A minibinder against a Streptomyces GNAT family N-acetyltransferase

The binder covers a patch of β-strands and neighboring loops on its target, a GNAT family N-acetyltransferase from Streptomyces. On this surface, tryptophan, valine and leucine side chains lie among charged arginines and glutamates.

Target sequence: MTVHQASEFLQLTRPEEVTPGLRQQIAGCWEVVANAGGAVLATEFPPLPVSAHDVGPVVDSLVHGLHPGRGRLLVATVGGSLAGWLIVRREPHPLGAHCGTVNHVQTHPRFRGRGIGTALMHRVHDIARDEMGLERLSLSTRGGVGLEEFYRKVGWEEVGRWPGALRIAPGDDRDAILMSLALRTV

Starting binder, 63 residues: SKFILNFKNVELTEEGKKFARENGLKLNFDKPYIFDSPKEAEAMFDLVKFLDKNGLIEKKKKS

All structures and binding changes described here are computed predictions, not laboratory measurements.

At the start, binder Asn6 and Lys8 make backbone hydrogen bonds with target Arg161 and Val159. The binder's first helix meets target Leu95, while its second runs from target Trp162 past Leu178 to the loop bearing Glu91 and His93. Each new design is made from, and compared with, the best so far, called the working design.

With D52V, predicted affinity rises. Binder Asp52, in the second helix, forms a salt bridge and a backbone hydrogen bond with target Arg136 and rests against Val159. Valine keeps only the Val159 contact. A nonpolar neighbor for Val159 may be worth more than the ion pair, since partly burying a carboxylate is costly. Val52 is carried forward.

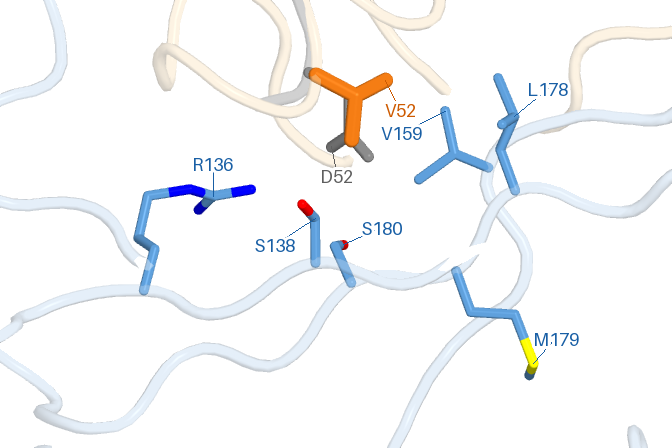
D52V, with the old side chain in gray, the new in orange, and target residues including Arg136 and Val159 in blue. The close-ups each come from a single predicted structure, whose polar contacts are dashed; the discussion ignores those that don't recur across predictions.

The L5Y design is predicted to bind much worse. Leu5, in the binder's first strand, lies against target Trp162. The longer, rigid tyrosine may not fit there, but the variant cannot be placed reliably enough to tell. Leucine stays.

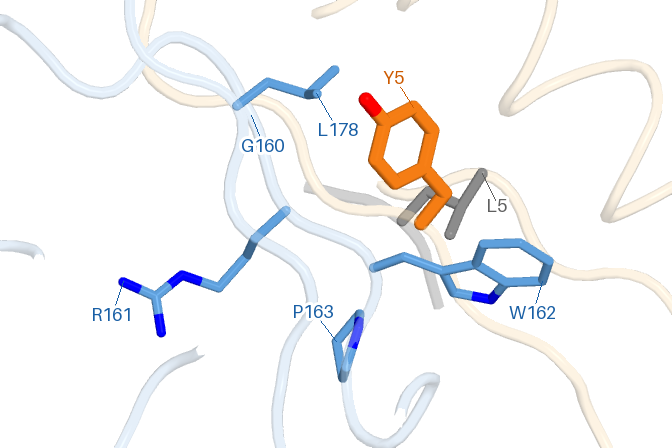
L5Y near target Arg161, Trp162 and Pro163.

F19I/F50I makes predicted affinity fall sharply. Phe19, in the binder's first helix, meets target Leu95, and Phe50, in the second, meets His93. Branched isoleucines may cover this loop less well than flat rings, though their contacts are uncertain and neither substitution can be blamed alone. Both phenylalanines remain.

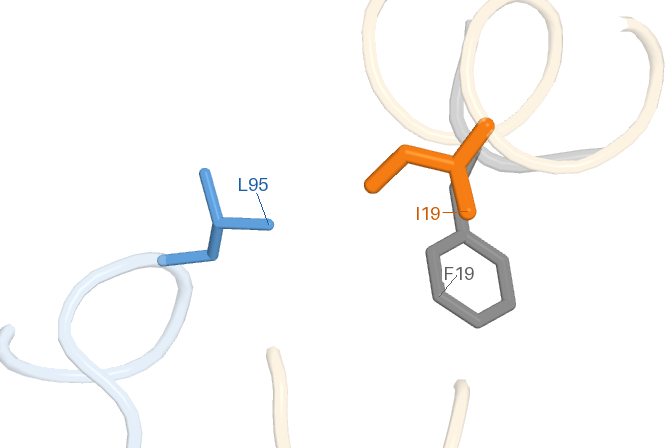
F19I beside target Leu95.

For A41Y/K49S/V52W, predicted binding is far weaker. The original residues, all in the binder's second helix, touch target Trp162, Leu178 and Val159, respectively. Two grow much larger and one shrinks, so crowding and lost packing are both plausible, but no dependable structure distinguishes them. The design is set aside.

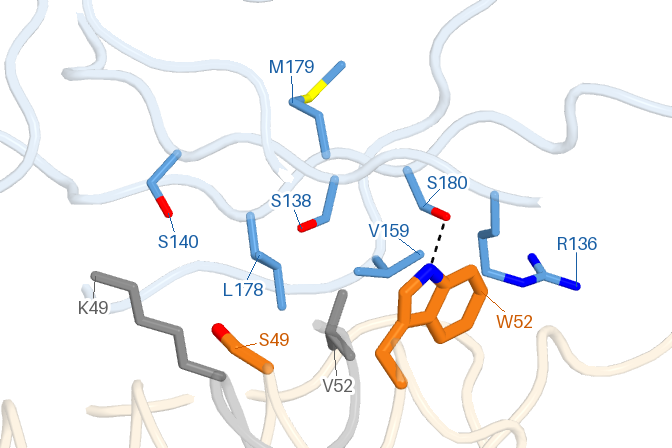
V52W and K49S with target Arg136, Ser140, Val159 and Leu178.

Predicted affinity increases with E40D/K59V. Binder position 40, in the second helix, has no persistent target contact with either side chain. In the binder's fourth strand, Val59 stays against target Glu157 but lacks lysine's hydrogen bond to the Glu158 backbone. These contacts do not explain the gain, although valine's preference for strands might contribute. Both substitutions join the working design.

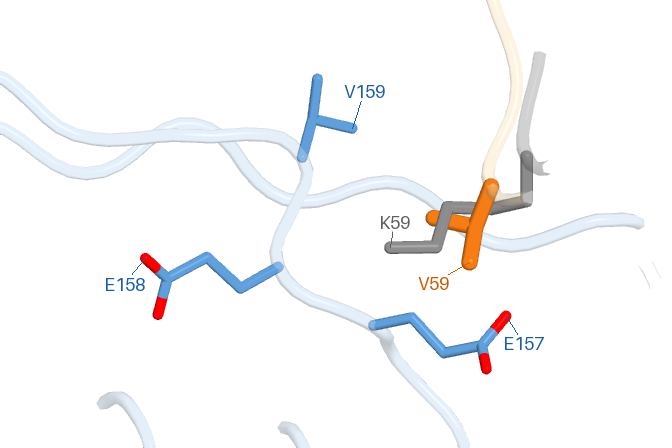
K59V alongside target Glu157, Glu158 and Val159.

L5Q/F7L/V52W brings a large decrease in predicted affinity. It puts a polar amide where binder Leu5 meets target Trp162, shrinks a loop residue that grazes Val159 and Gly160, and adds bulk opposite Val159. How the variant would sit is unclear. Both designs containing Trp52 fare badly, which suggests limited room without isolating the cause. Nothing is kept.

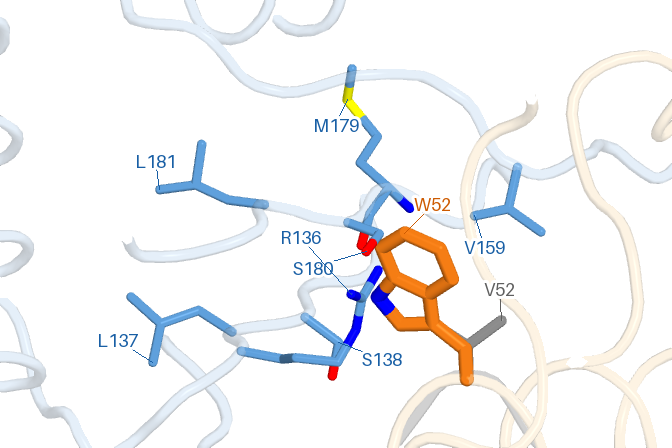
V52W, overlaid on the earlier design's pose, near target Arg136, Ser138 and Val159.

The A41I/N54Y/L56I design is predicted to bind far worse. Binder Ala41 sits against target Trp162, Asn54 hydrogen bonds to the backbone of target Gly96, and loop residue Leu56 brushes target Leu95. Crowding at position 41 or loss of the asparagine amide could be responsible, but the new contacts cannot be established. The working design stands.

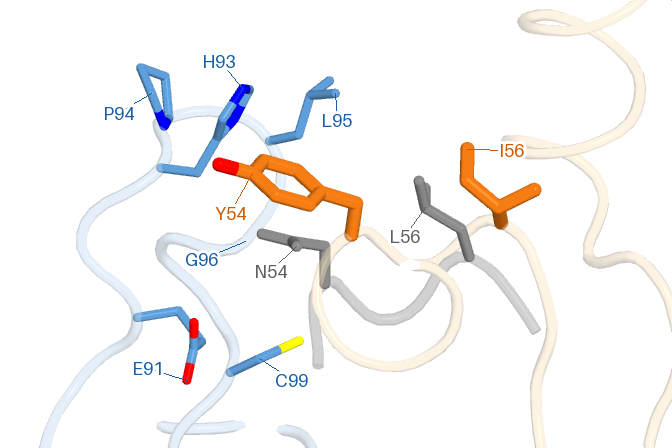
N54Y and L56I, superimposed on the earlier design's pose, by target His93, Leu95 and Gly96.

P38K gives stronger predicted binding. Pro38, early in the binder's second helix, only skims target Trp162, whereas lysine lies against it. Lysine's long hydrocarbon stem and positive tip both suit an electron-rich aromatic ring, which may account for the gain. Lys38 is adopted.

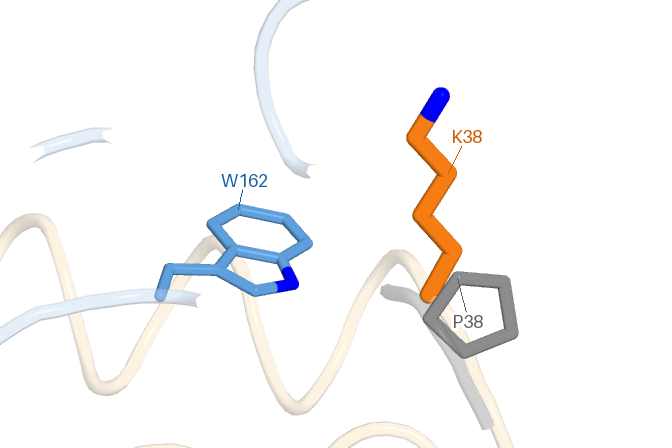
P38K next to target Trp162.

With F19W, predicted affinity is essentially unchanged. Either ring reaches from the binder's first helix to target Leu95, and the larger one finds no additional partner. Phenylalanine appears sufficient and is retained.

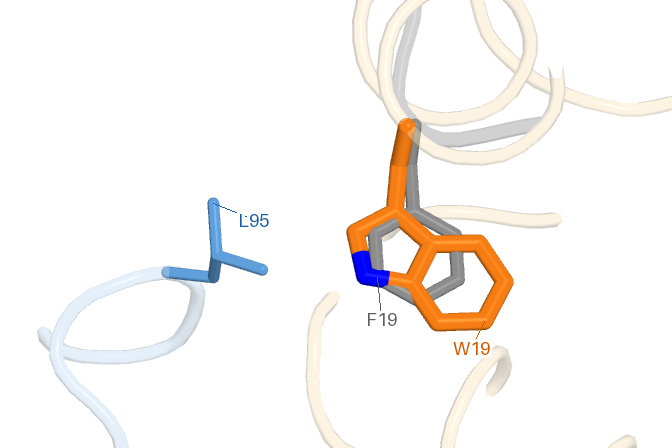
F19W beside target Leu95.

Predicted affinity falls with K49I/K62W. Binder Ile49 touches target Leu178 as lysine does, and position 62, in the binder's tail, makes no lasting contact before or after. The contacts leave the decline unexplained, though removing two positive charges could matter near the target's glutamates. Both lysines stay.

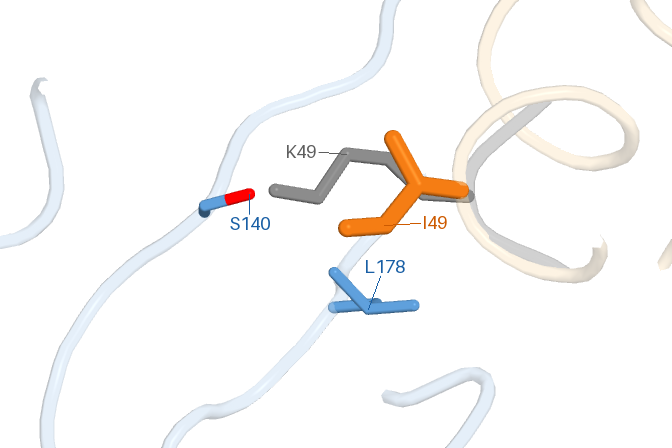
K49I with target Ser140 and Leu178.

K38D weakens predicted binding. Aspartate still touches target Trp162, but binder Phe7 loses contact with target Gly160, and binder Val48 with target Leu178. A short, negative side chain is probably a poorer partner for the indole ring, consistent with lysine's advantage over proline. Lys38 remains.

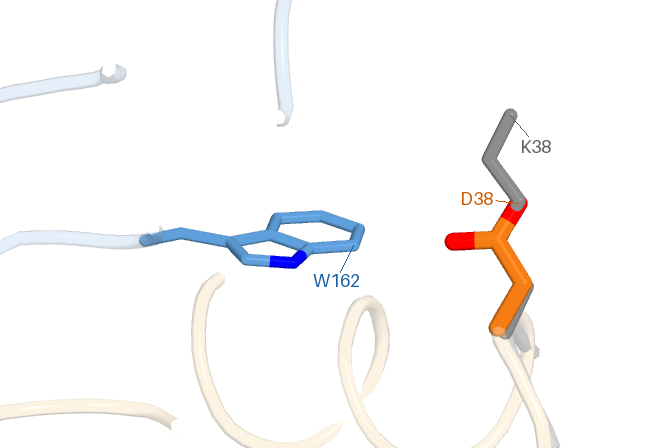
K38D next to target Trp162.

The E42Q design is predicted to bind about as well as the working design. Glutamine, like glutamate, rests on target Trp162 from the binder's second helix, so the negative charge seems dispensable. Elsewhere, a salt bridge between binder Glu58 and target Arg136 disappears without evident cost. The substitution is not taken up.

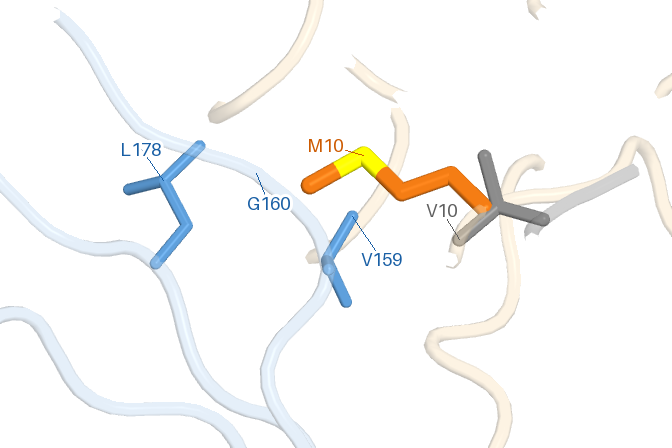
E42Q next to target Trp162.

I4V/E42K/V59K leaves predicted affinity about level. In the binder's first strand, either residue at position 4 only grazes target Arg161, Trp162 and Pro163. Lys42 keeps the Trp162 contact despite the charge reversal, and Lys59 regains its hydrogen bond to the target's Glu158 backbone, while binder Val48 parts from Leu178. The effects may be small or may cancel. The working design is unchanged.

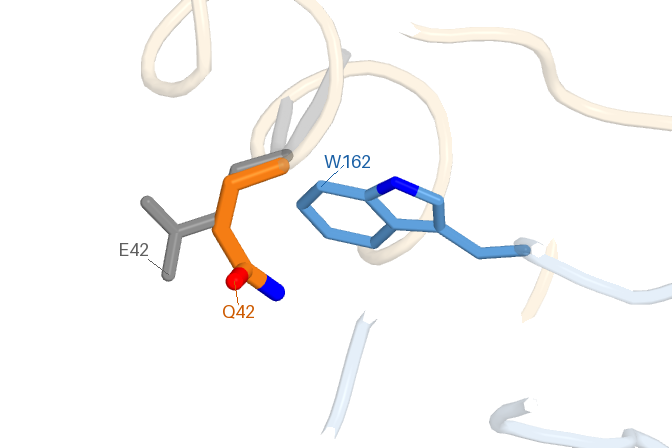
Correction of placement is not needed for interpretation.



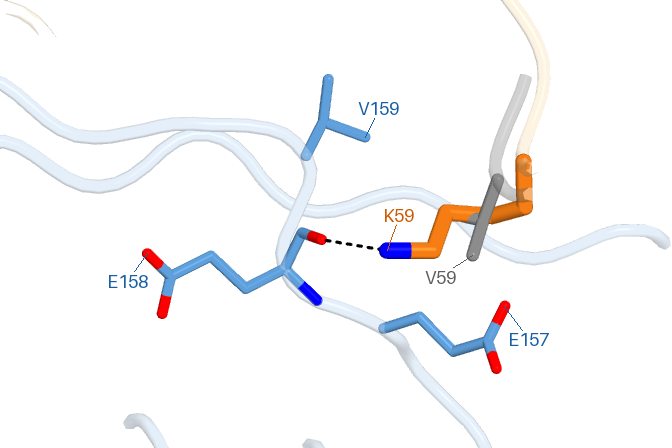
V59K alongside target Glu157, Glu158 and Val159.

With N6T/F45W/K53F, predicted affinity rises. Binder Thr6 preserves the backbone hydrogen bond with target Arg161. In the second helix, Trp45 keeps phenylalanine's contacts with target Arg161, Trp162, Ala176 and Leu178 and extends to Gly160 and Ile177. Phe53 lies on target Thr101, Ser138 and Leu139, whereas lysine meets Glu91. Nearby, binder Lys49 gains a hydrogen bond to target Ser140, and binder Asn54 now touches Glu91. The backbone bond from binder Lys8 to Val159 is lost, as is the contact of binder Val48 with Leu178. Broader aromatic coverage of the target's strands plausibly outweighs these losses, though no single substitution can be credited. All three are kept.

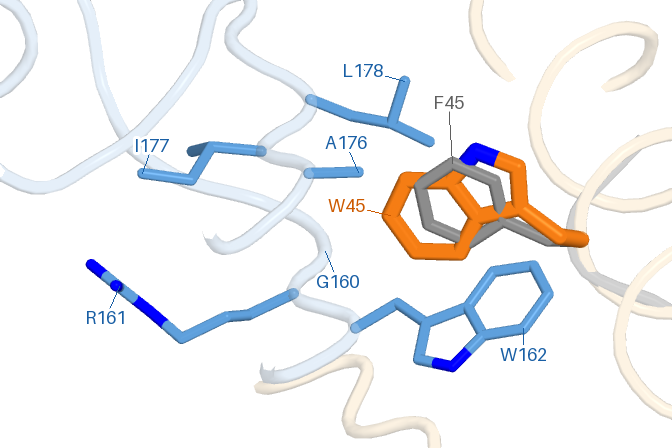
F45W among target Gly160, Arg161, Trp162, Ala176, Ile177 and Leu178.

This design is the best overall. It carries N6T/P38K/E40D/F45W/D52V/K53F/K59V and is predicted to bind far better than the starting binder, with a confidently modelled interface.

Final binder: SKFILTFKNVELTEEGKKFARENGLKLNFDKPYIFDSKKDAEAMWDLVKFLVFNGLIEVKKKS

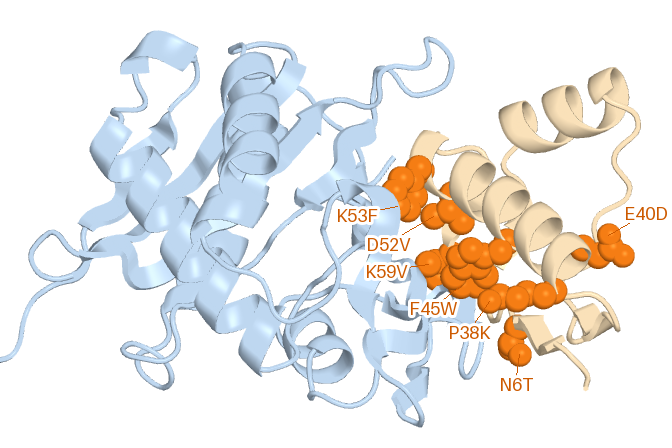
The final complex, with the target in pale blue, the binder in pale orange and the side chains that differ from the start as orange spheres.

Against this target, the predictions favor a binder whose second helix lays broad aromatic side chains, Trp45 and Phe53, across the strands, with a compact nonpolar Val52 opposite target Val159. Around target Trp162 they favor Leu5, a small Ala41, and lysine over proline or aspartate at position 38, while position 42 tolerates long polar side chains of differing charge. The best design also keeps a backbone hydrogen bond from position 6 to target Arg161, Lys49 by target Ser140 and Leu178, and Phe19, Phe50 and Asn54 along the target loop from Glu91 to Gly96. The predictions argue against tyrosine at position 5. Less certainly, because the substitutions come in groups, they also disfavor bulk at positions 41 and 52, loss of the rings at 19 and 50, and replacement of Lys49 or Asn54.